The target was an Rrf2 family transcriptional regulator from the Terrabacteria group.

Target sequence: MQYSIGVEYALHCLVYLIDIPPDAAIGIKELSTFQGISETYLSKVFGKLTKAGIVSSVPGVKGGYKLAKPPADISFWDVVEAVEGVAPIFQCKNIKNNSCLCQDEQFAATTRATPCVINLAMLEAEESMRNTLRSKSLNWLNEELNRVLPPKARQETREFFAGGN

Starting minibinder sequence: SDDEDLLYDALFQFVTFVAKNIDDDDDDDDDGLYSDENIEAFASYYAEQYGPEKAARAKELLREFLSS

Structure prediction before any mutation:
């Protein structure tokens, strides 16, 4: 199981959209410059975020991206789902149906009708992980960054996006 | 520059166009939303609003940007 670098890029960049004025937006060029991410790759990630309704694209010379919903309503899971999709990590192959006893049709029919206990346990673990990510919002992340980073670093970041460079 | 302004304006409109108007049957393909087919569809939409010459230039800039 592996999340793409796109999830990490998305979470870092979405935080910068939290503190912008309501009538402002942040362009791909500024995000690319600040975070050191290729403009093209970042545009593809933000396309997925736009499709998922996490951000809105604003046209024009002062255009860019802004959050489409409050930071408290955007979870880490929403970002993972937007960038990676919803495919399960554990993809059960139902190998219980490969038992040599499944040459008997009665045994095979019973086995096909019975839920795989291994698959159920793996899905429960995956849902627990997904619930942890659902409990972390962009608002939570912003508050944690305010606690752990020097105020000057946070202020310099905001100034970069407010005035360019 | 005028080309840079055109590129980013077109890019942000293209993202909205794709999100609203393009079937998402190819969710697994990172490049599927930004395919040449989708750029062509957007350019036709853009030409209706801004004229064919500006749309042709925007299409050229988008292709170059998205292929890098």

All structures and binding outcomes described here were computed, and none was measured.

## Y8N

Y8N was predicted to be strongly deleterious relative to the starting sequence, which served as the first working design. In the binder's first helix, Y8 had hydrogen-bonded to target E39, whereas the variant could not be placed reliably on the target. Asparagine can also form hydrogen bonds, but it was probably too short to span the same gap.

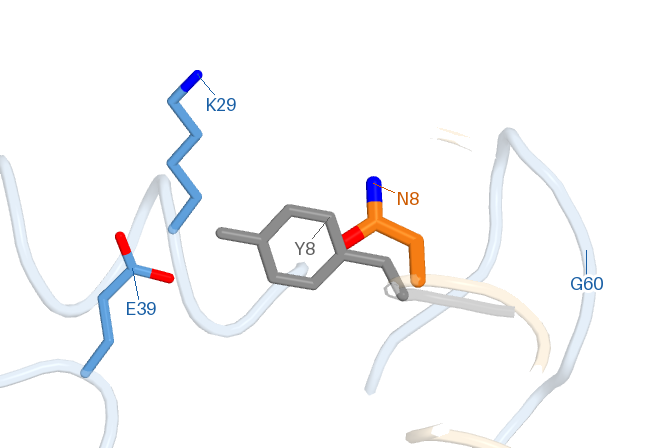
Y8N overlaid on the earlier pose near target K29, E39 and G60, with the old side chain in gray, the new one in orange and target residues in blue. Only one of the repeated predictions is pictured each time, with dashes for its possible hydrogen bonds; some don't hold up in repeat predictions, and the text doesn't count them.

## E4L

With E4L, the modelled interaction became much weaker. Binder E4, near the start of the first helix, had formed a salt bridge with target K29. Leucine has no charge to pair with a lysine, which may explain why no dependable binding mode emerged.

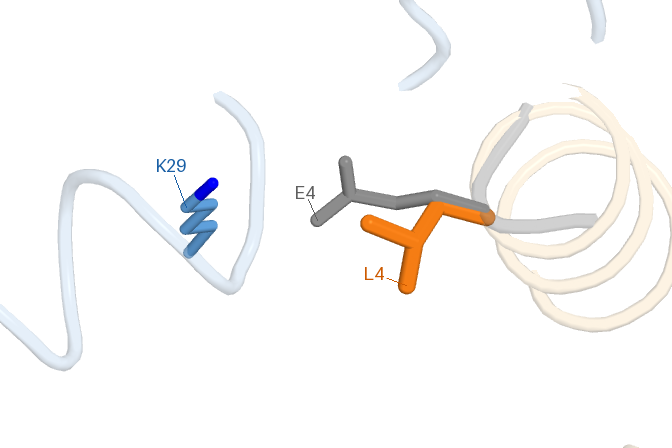
E4L beside target K29.

## D5F

D5F was predicted to be highly deleterious. D5, in the binder's first helix, had rested against V61 in a target loop, and the substitution left the binder's position uncertain. Phenylalanine might seem a natural partner for valine, so the old contact did not explain the result, though the ring may have been too bulky.

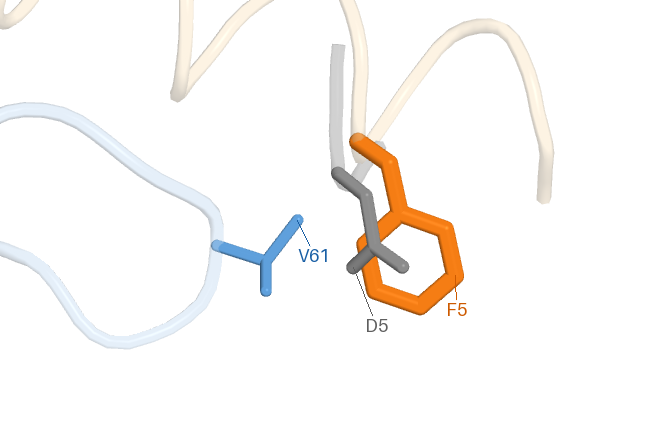
D5F beside target V61.

## D9F

The modelled interaction weakened sharply with D9F. From the first helix, binder D9 had lain against target G60 and hydrogen-bonded to its backbone. The variant had no well-defined pose. Glycine lets a partner approach the main chain closely, and a large nonpolar ring probably both crowded this spot and removed the bond.

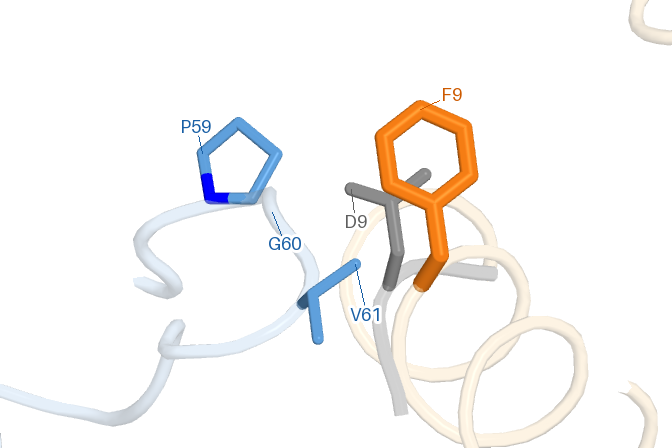
D9F next to target P59, G60 and V61.

## Y8G

Y8G made the modelled interaction far weaker. It removed the binder side chain that had bonded to target E39, and no reliable complex was obtained. Glycine can also destabilize a helix, but the similar result with asparagine pointed to a need for tyrosine's reach or bulk.

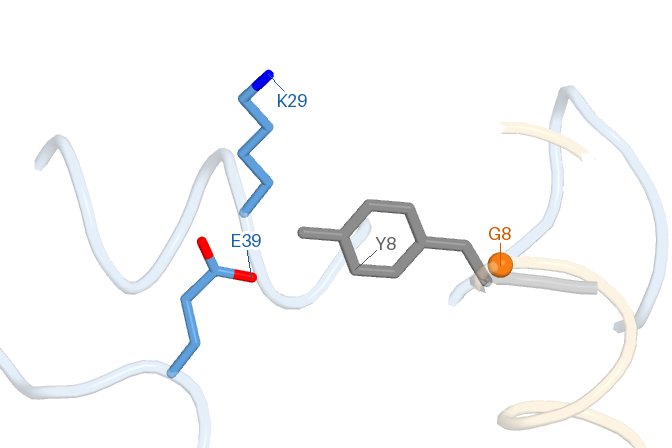
Y8G overlaid on the earlier pose near target K29 and E39.

## Q13W

For Q13W, the prediction was strongly deleterious. Q13 in the binder's first helix had lain against target P59, while the tryptophan variant found no convincing placement. Aromatic rings often stack well on proline, but here the rigid indole may not have fitted where a slender, flexible glutamine did.

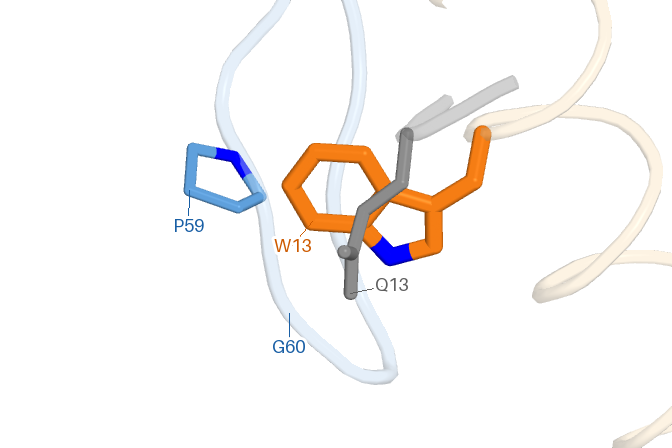
Q13W near target P59 and G60.

## F65M

F65M greatly weakened the modelled interaction. In the binder's third helix, F65 had covered target E39, T40 and S43, with a backbone hydrogen bond to T40. The variant's pose was uncertain. Methionine kept the hydrophobic character, so this helical patch of the target seemed to need the broad, flat shape of a ring.

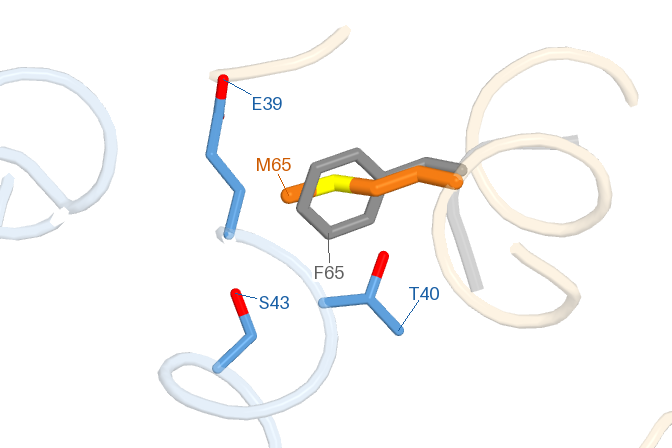
F65M overlaid on the earlier pose at target E39, T40 and S43.

## F12Y

With F12Y, the modelled interaction became much stronger. In the binder's first helix, F12 had sat against target G63, G64 and Y65 and made a backbone hydrogen bond to S57. Tyrosine kept all of this, added contact with target V58 and hydrogen-bonded to the backbone of target I28.

Elsewhere, binder Y8 settled against target I28 and K29, while binder Y34 lost its bond to the backbone of target G47. The added hydroxyl probably anchored an already well-placed ring to a polar main-chain group. This variant became the working design.

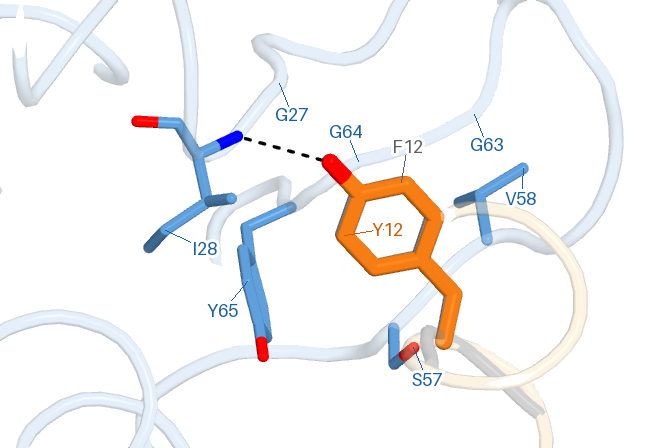
F12Y among target G27, I28, S57, V58, G63, G64 and Y65.

## T16G

T16G was predicted to be neutral. T16, in the binder's first helix, had only grazed target S57, and glycine formed a backbone hydrogen bond to that residue. Either the threonine contributed little or the new bond offset its removal. The working design kept T16.

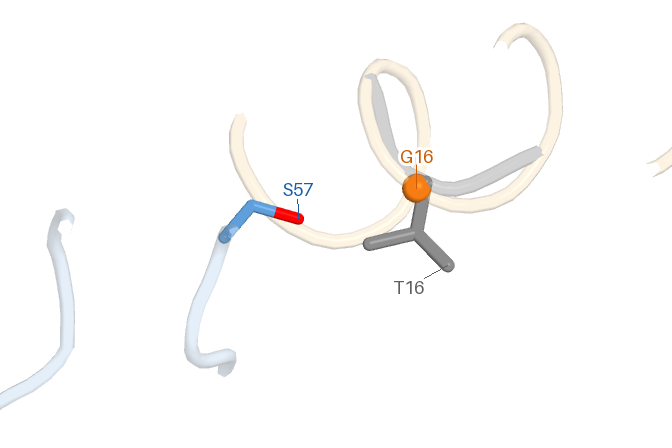
T16G beside target S57.

## Y34F

Y34F was predicted to be beneficial. In a binder loop, Y34 had lain against target S43 and K44 and hydrogen-bonded to the S43 backbone. Phenylalanine kept the packing without that bond. Binder T16 also gained a hydrogen bond to the backbone of target S57, while contacts between binder D5 and target V61, and between binder F65 and target S43, were lost.

The contacts did not single out a cause. Possibly the hydroxyl's bond had not repaid the cost of shedding water, or its removal let the binder seat differently. The substitution was carried forward, making F12Y+Y34F the working design.

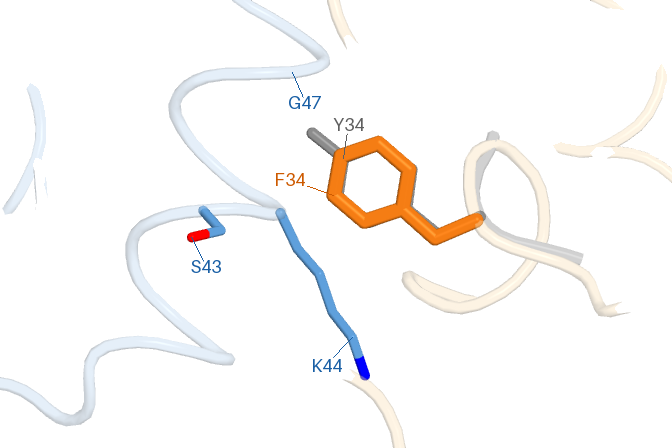
Y34F against target S43, K44 and G47.

## V15D

V15D left the modelled interaction far weaker. V15, in the binder's first helix, had fitted against target T50 and S57, and with aspartate the complex was no longer predicted reliably. Although both target residues carry hydroxyls, this close packing probably suited a small nonpolar group and made a carboxylate costly to bury.

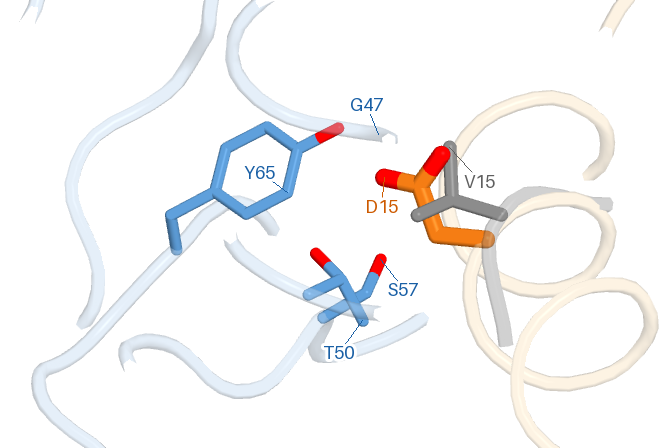
V15D overlaid on the earlier pose near target G47, T50, S57 and Y65.

## D28Y

The modelled interaction was essentially unchanged by D28Y. Binder loop residue D28 had made no consistent contact, whereas tyrosine reached target G85. Binder D5 also regained contact with target V61, and binder D27 touched target K51. These additions were apparently too peripheral to matter, and the substitution was not kept.

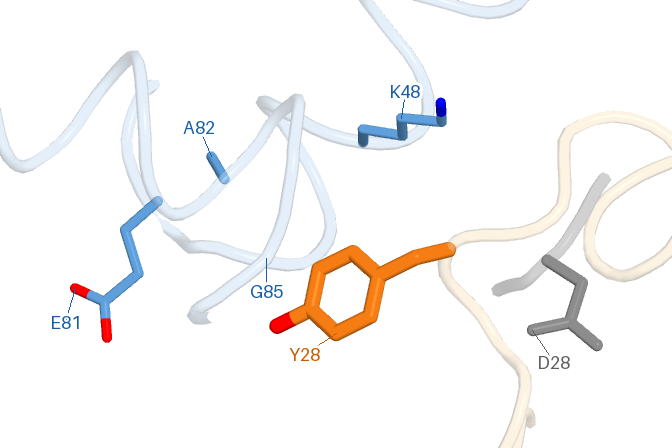
D28Y near target K48, E81, A82 and G85, with the old binder overlaid on the new pose.

## S68A

S68A had a neutral predicted effect. The binder's last residue, S68, had hydrogen-bonded to target T40, which alanine only brushed. Meanwhile, binder F34 gained contact with target G47. A bond at a presumably mobile chain end may have been worth little. The working design retained serine.

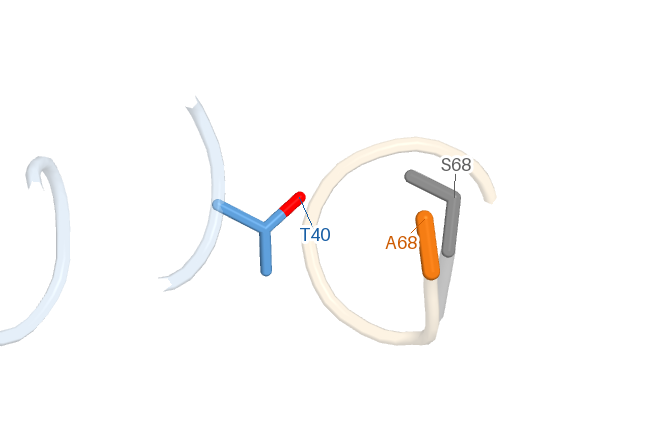
S68A beside target T40.

## Y12N

Y12N was predicted to be strongly deleterious. At binder position 12, asparagine kept the backbone bond to target S57 and the contact with V58, and added a hydrogen bond to the V58 backbone. However, it lost the bond to target I28 and the packing on G63, G64 and Y65. Binder Y8 and L33 also lost contact with target I28 and K48, respectively, although binder D5 regained target V61.

Read alongside F12Y, this suggested that a polar group helped most when carried on a ring that filled the site. Y12 stayed in the working design.

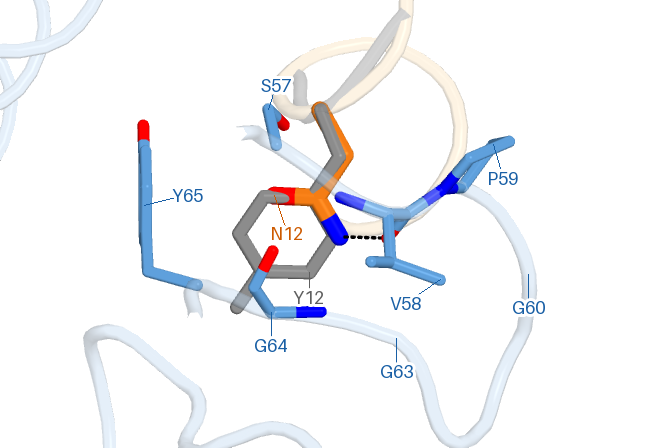
Y12N among target S57, V58, P59, G60, G63, G64 and Y65.

## D31S

D31S made no appreciable difference to the modelled interaction. Binder loop residue D31 had formed a salt bridge with target K44, while serine made no lasting contact. The bond from binder T16 to the backbone of target S57 also disappeared. Unlike the E4 salt bridge, this one seemed dispensable, perhaps because it came from a flexible loop exposed to water. D31 was retained.

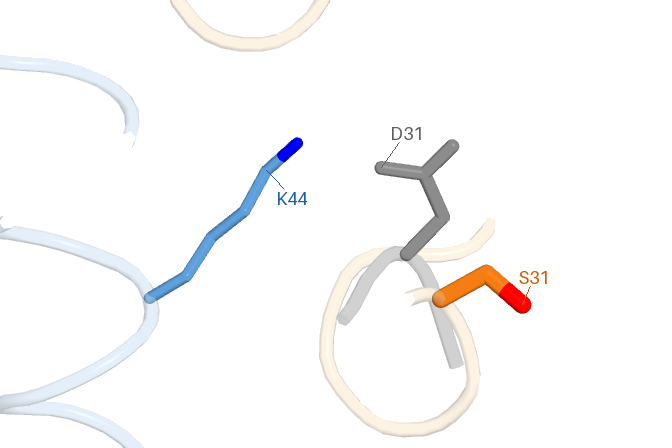
D31S near target K44.

## D24E

The prediction for D24E was neutral. In the binder loop, aspartate and glutamate both lay against target K51, and binder F34 picked up contact with target G47. The extra length was evidently tolerated without adding anything, so the working design stayed as it was.

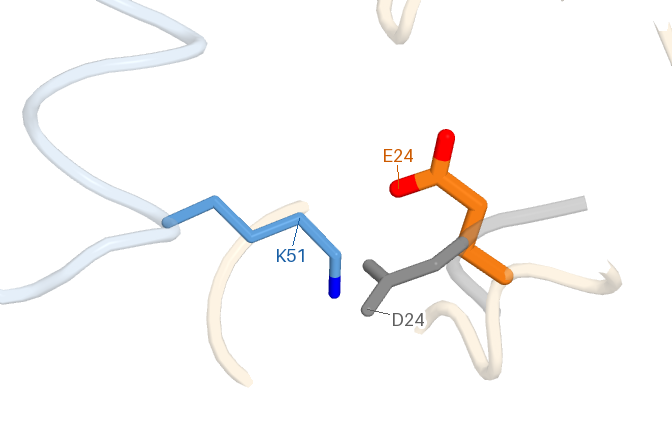
D24E beside target K51.

## D24G

With D24G, the modelled interaction held about steady. Glycine kept only a glancing contact with target K51, and binder F65 regained contact with target S43. Since lengthening and removing the side chain gave similar results, binder position 24 probably contributed little. The substitution was not adopted.

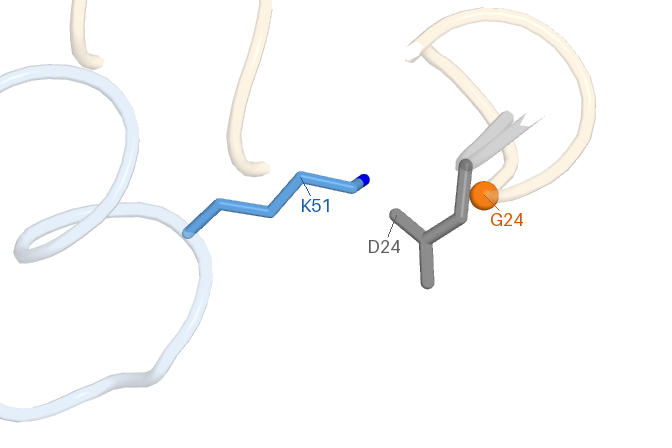
D24G beside target K51.

## What the predictions favored

The best design overall was F12Y+Y34F. Its interface was modelled with confidence, and its predicted interaction was much stronger than that of the starting design.

Final sequence: SDDEDLLYDALYQFVTFVAKNIDDDDDDDDDGLFSDENIEAFASYYAEQYGPEKAARAKELLREFLSS

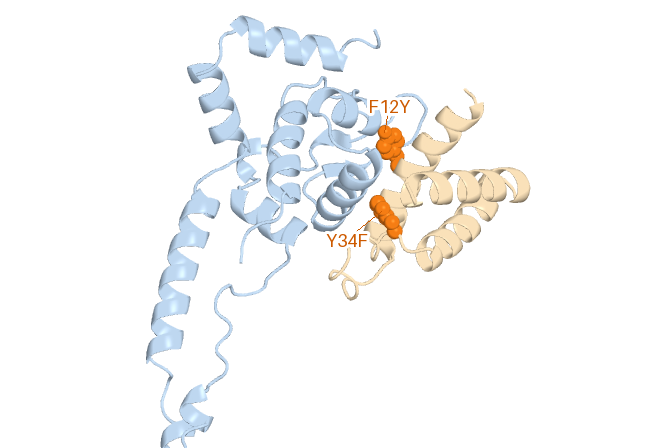
The final complex, with the target in pale blue, the binder in pale orange and the side chains changed from the start as orange spheres.

The predictions favored an interface carried mainly by the binder's first helix. Position 12 did best with tyrosine, whose ring lay against target V58, G63, G64 and Y65 while its hydroxyl reached the I28 backbone. The helix also favored an acid at position 4 for target K29, tyrosine at 8 for target E39, aspartate at 9 for the target G60 backbone, and a small hydrophobic residue at 15 against target T50 and S57. Outside that helix, phenylalanine was preferred at binder position 65, over target E39 and T40, and at 34, against target S43 and K44.

Binder positions 16, 24, 28, 31 and 68 tolerated the substitutions tried, with no predicted gain. The changes to avoid, according to the predictions, were bulky aromatics at binder positions 5, 9 and 13 facing the target's P59–V61 loop, loss of the rings at 8, 12 or 65, a nonpolar residue in place of the acid at 4, and a negative charge at 15.